# Side-chain swaps in a minibinder against an ArsR-family regulator

The surface this binder covers is built mainly from helices and loops, with a mixture of nonpolar and polar side chains. It belongs to a putative ArsR-family transcriptional regulator from Alphaproteobacteria, possibly one domain of a modular protein.

Target sequence: MTAVPRPIVGDTPSPALNGAEAVAALAALGNPTRLHAFRLIVGAAGDGVNVGTLQAMLDTPASTLNHHLNTLVRAGLVRQHRHGREILNLVEAPRVAALAQFLQALTPAADHRFGNLPQD

Starting binder, a helical miniprotein of 91 residues: SDDEFDLSGVKSDEEKIRVLIRLMRRVLRAYRRAKRRGASPEVLRRLRRRLARLLDRAEAAWARSEDGGSDELQIAIIIMYLILYPYFKLN

Backbone model:
């Protein structure tokens, strides 16, 4: 029995997130252990990271970790890929980039652009 | 490095988080300035490592606070991580 994989959006430009989508993704990151797991998955980039490695790095029970990973998968921030006997966790980079871009558009532009532009 | 932060005098994890977020913003501005001026890859990598360490400290303070952190601070940590995300994809 194979799980139906989510559509992969790797070659398609990531659509901009609306506010409701952004809130849902942010809620998925609203736990310190879950954010830490997500950061480890991001650090593994295209290689991914299996559940056992994440468990050892986070020092958390397997059932708790699986719950966190499912939350990240349901939010579309992580996808799981079967590789042999392992399940690898990989970041959904286009969705994370879209979320990051959404938040940057909300943040006051106090960087070089705002401080150097004559308008303000 | 900028030892910027002796947090030993700061009593609450909430206030530690606020301070760490302010520091991350300062380091991020320094990083952007350095990149614009063509700083070496090693200088840029050092600044990214500082950002990563500051974020680690903020997450640890958040984890210790459990319900002690306000929703505002939890959201701020997540937002800061996501703002920094493009920089953490670099080596």

All structures and effects described here come from prediction, and no binding has been measured. Each variant carries one swap in the binder and is compared with the baseline, the best design up to that point. The starting design cannot be placed on the target with confidence.

## I78S

Replacing I78 in binder helix 3 with serine is computed to be unfavorable. Neither version has a reliable placement, so contacts cannot explain the result, although a small polar residue offers less surface for burial than isoleucine. The baseline keeps I78.

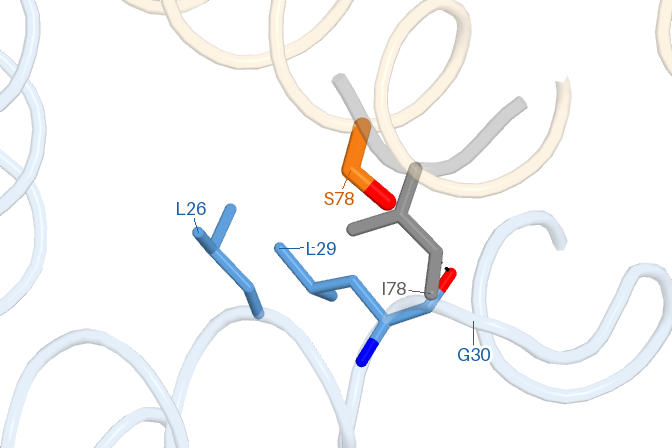
The I78S swap near target L26, L29 and G30, with the old side chain in gray, the new one in orange and target residues in blue. Throughout, dashed lines are the polar contacts of just the one model drawn; the text goes by what most predictions agree on, which may be fewer bonds.

## L55E

In binder helix 2, L55E is expected to hurt. The binding mode is uncertain both before and after, so it is only a guess that this position tolerates charge poorly. Leucine stays.

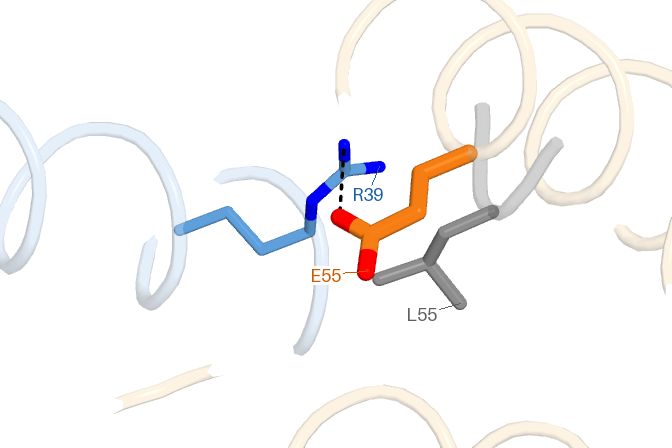
The L55E swap beside target R39.

## I75L

The I75L swap in helix 3 is computed to be favorable. The previously unplaced binder now settles on the target, with L75 grazing target L26. So light a contact explains little, though leucine's greater preference for helices may contribute. This variant becomes the baseline.

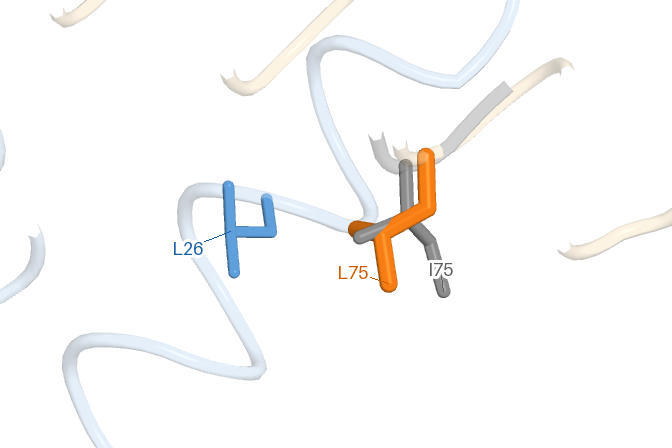
The I75L swap beside target L26.

## Y85A

Trimming Y85 in helix 3 to alanine is expected to hurt. The tyrosine rests against target V42 and V96, and without it the binder's placement becomes uncertain again. The ring probably serves as an anchor on these valines, and it is retained.

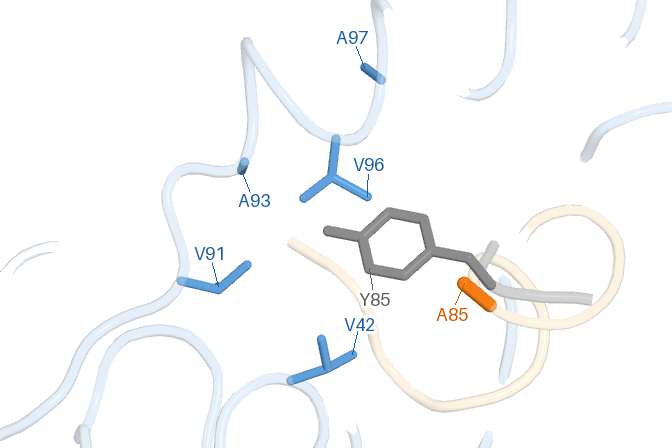
The Y85A swap with target V42, V91, A93, V96 and A97.

## E59M

Methionine in place of E59, in helix 2, is computed to be roughly neutral. The glutamate lies against target L35 and R39 and forms a salt bridge with R39. Methionine gives up the bridge but touches both residues as well as target H36, so added packing may offset the lost charge pair. The baseline is unchanged.

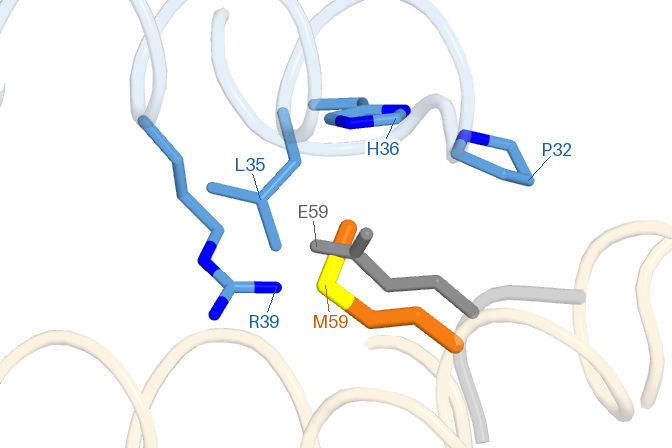
The E59M swap with target P32, L35, H36 and R39.

## E59R

At the same position, E59R is computed to be unfavorable. The salt bridge to target R39 is lost, along with any dependable placement. Since uncharged methionine is tolerated, repulsion between the two arginines is a likelier cause than the missing bridge alone. E59 remains.

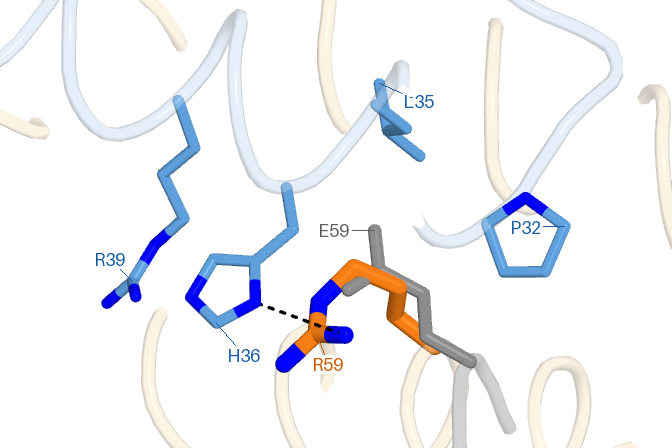
The E59R swap with target P32, L35, H36 and R39.

## R22M

Little change is expected from R22M in helix 1. Neither side chain makes lasting contact with the target, which fits the lack of effect. The swap is not adopted.

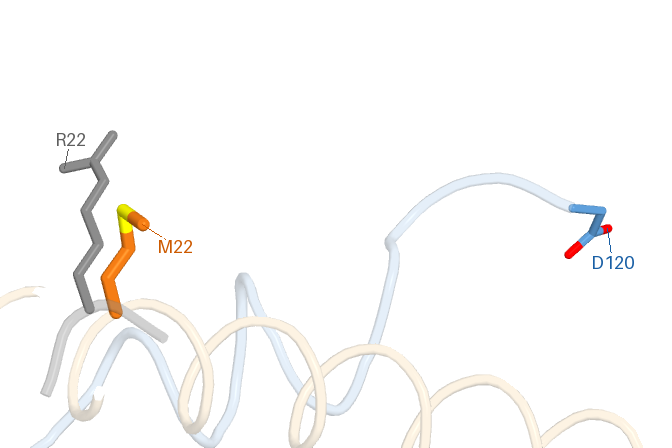
The R22M swap with target D120.

## K89G

Exchanging K89, in the loop after helix 3, for glycine is expected to help. Neither residue contacts the target consistently, yet the binder shifts. Direct contacts do not account for the gain; glycine may let the tail adopt backbone angles that lysine disfavors. G89 is carried forward.

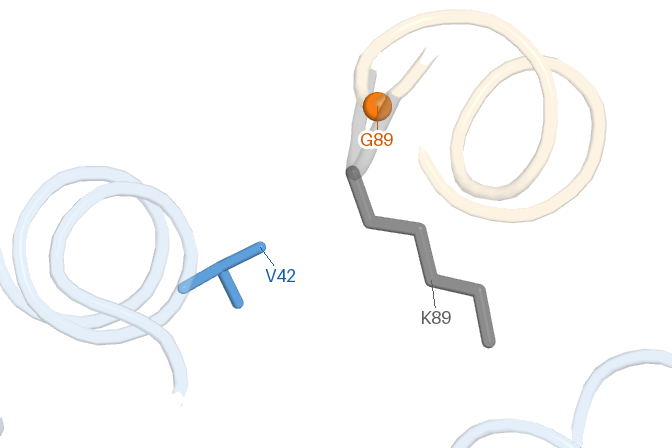
The K89G swap near target V42.

## L55F

The L55F swap in helix 2 is computed to be strongly favorable. Leucine touches only target R39, whereas phenylalanine also reaches target L35. As the binder moves, its E59 leaves L35 and comes to lie against target H36, forming a hydrogen bond with it. Together with the glutamate result, this suggests a preference for a broad nonpolar face, which can lie along an arginine side chain. F55 enters the baseline.

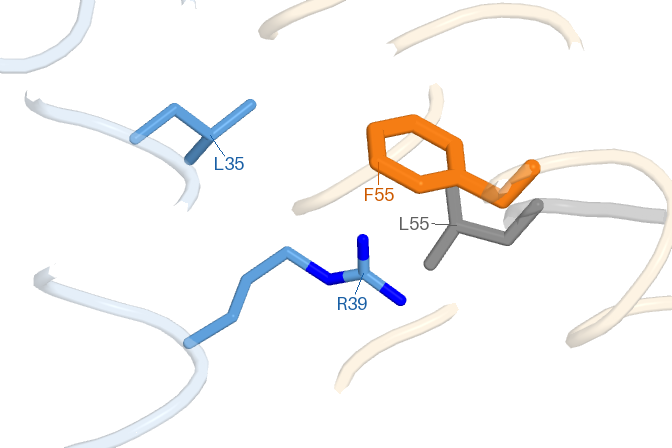
The L55F swap with target L35 and R39.

## W62Y

Further along helix 2, W62Y is expected to hurt severely. Tryptophan spans target G30, N31, P32 and L35, while tyrosine covers only P32 and L35. Binder F55 also loses target L35 and binder A63 loses target P32, although E59 gains a hydrogen bond to the backbone of target H36. The larger indole appears necessary to cover this stretch and seat the helix, so W62 stays.

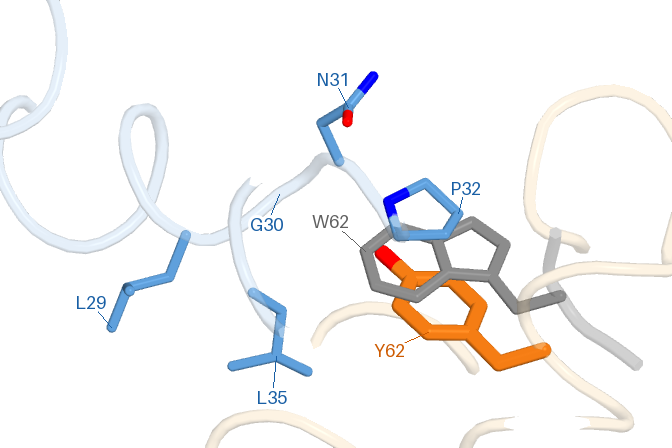
The W62Y swap with target L29, G30, N31, P32 and L35.

## E59I

The computed effect of E59I is strongly unfavorable. Glutamate in this baseline lies against target H36 and R39, with a hydrogen bond to the former and a salt bridge to the latter. Isoleucine touches only target L35, and the binder shifts, separating its Y85 from target V42. Methionine reached H36 and R39 in an earlier baseline, so isoleucine's short, branched shape may matter more than its lack of charge. The swap is discarded.

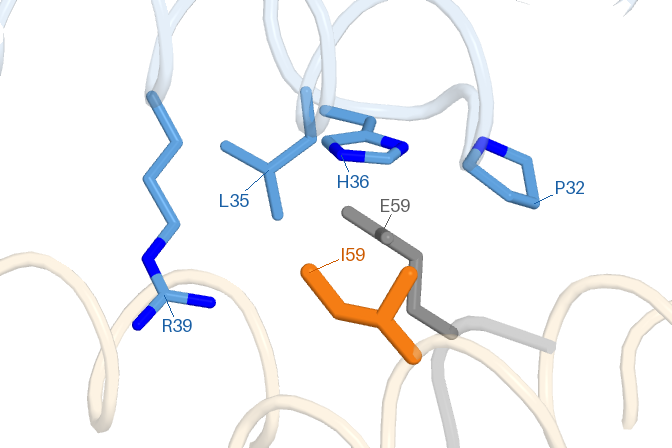
The E59I swap with target P32, L35, H36 and R39.

## I83M

In helix 3, I83M is computed to make little difference. Isoleucine rests on target F114, while methionine has no persistent partner, suggesting that this contact contributes little. The baseline retains I83.

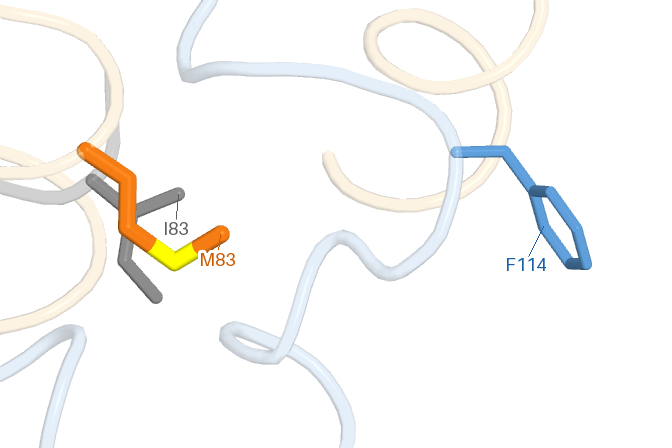
The I83M swap beside target F114.

## P86V

Valine in place of P86 in helix 3 is expected to help. Proline touches target L117, whereas valine nestles among target P7, V96, A97 and A100 and makes a backbone hydrogen bond to target R6. The binder repositions: its A52 and F55 meet target M1, and its R32 meets target N116. In exchange, binder F55, E59 and A63 stop resting against target L35, H36 and P32, respectively. The new nonpolar contacts and release from proline's backbone restriction plausibly outweigh these losses. V86 joins the baseline.

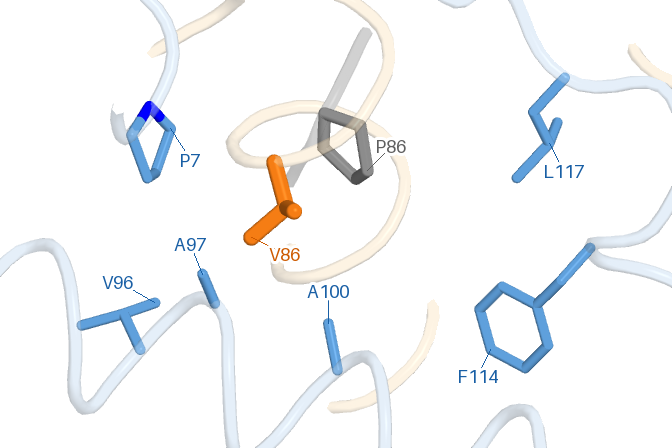
The P86V swap with target P7, V96, A97, A100, F114 and L117.

## A52L

Enlarging A52 in helix 2 to leucine is computed to be unfavorable. Alanine touches target M1, but leucine finds no stable contact. The binder shifts, and its F55, E59 and A63 recover the contacts just given up. Meanwhile, binder F55, Y31 and R32 part from target M1, P118 and N116, respectively. Leucine may leave too little room for the target's N-terminus, and alanine is kept.

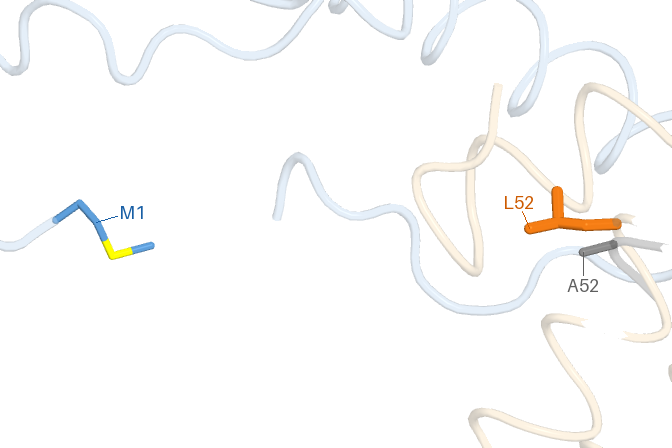
The A52L swap beside target M1.

## I79V

Shortening I79 in helix 3 to valine is expected to neither help nor hurt. Isoleucine brushes target L103 and F114, and valine brushes only L103. Such marginal contacts seem to carry little weight, and the baseline stands.

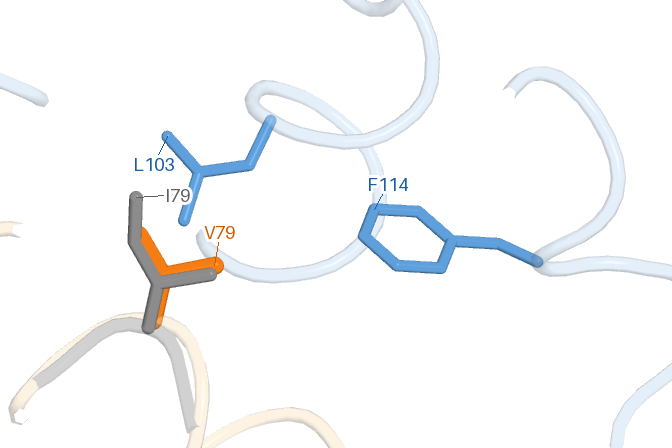
The I79V swap with target L103 and F114.

## L23A

The L23A swap in helix 1 is computed to be about neutral. Neither residue engages the target steadily, so no interface contact is at stake. L23 is retained.

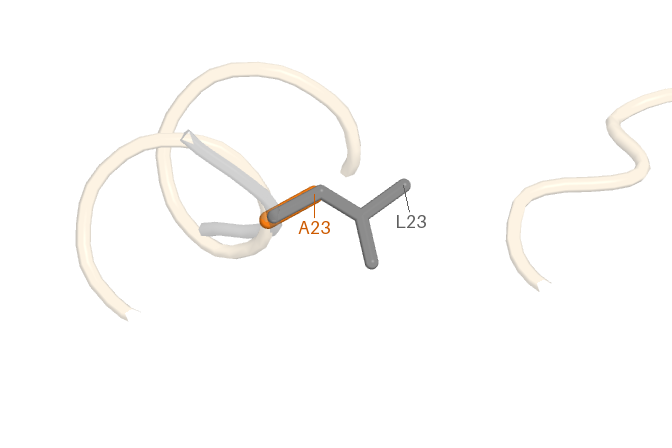
The L23A swap, with no target residue close enough to be drawn.

## The resulting design

The best design combines I75L, K89G, L55F and P86V. It is computed to be far more favorable than the start, and its interface is predicted with confidence.

Final binder: SDDEFDLSGVKSDEEKIRVLIRLMRRVLRAYRRAKRRGASPEVLRRLRRRLARLFDRAEAAWARSEDGGSDELQLAIIIMYLILYVYFGLN

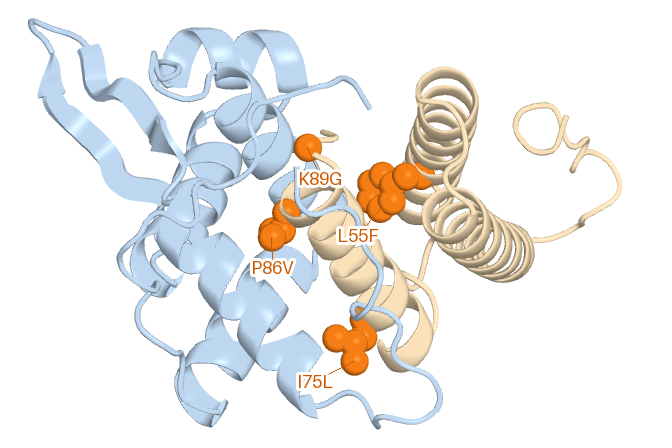
The whole final complex, with the target in pale blue, the binder in pale orange and side chains that differ from the start as orange spheres.

## What this target wants from a binder

Along binder helix 2, the predictions favor tryptophan at 62, covering target G30 to P32 and L35, and phenylalanine at 55, against target M1 and R39. Position 59 suits a long, unbranched side chain without positive charge. Glutamate there bonds to target H36 and R39, and binder D56 also pairs with R39. Position 52 is better kept small beside target M1.

Along helix 3, they favor nonpolar and aromatic residues: leucine at 75 against target L26, isoleucine at 78 against L29, tyrosine at 85 against V4, P7, V42 and V96, and valine at 86 against P7, V96, A97 and A100. Binder Y81 meets target L35, F38 and R39, and binder Y87 hydrogen-bonds to target Q104, though no variant tests either. In the tail, glycine is favored at 89, and binder G89 and N91 pair with the backbones of target V4 and T2, respectively.

The swaps tried at binder positions 22, 23, 79 and 83 make little computed difference. The predictions argue against smaller side chains at 62, 78 and 85, glutamate at 55, arginine or isoleucine at 59, leucine at 52 and proline at 86.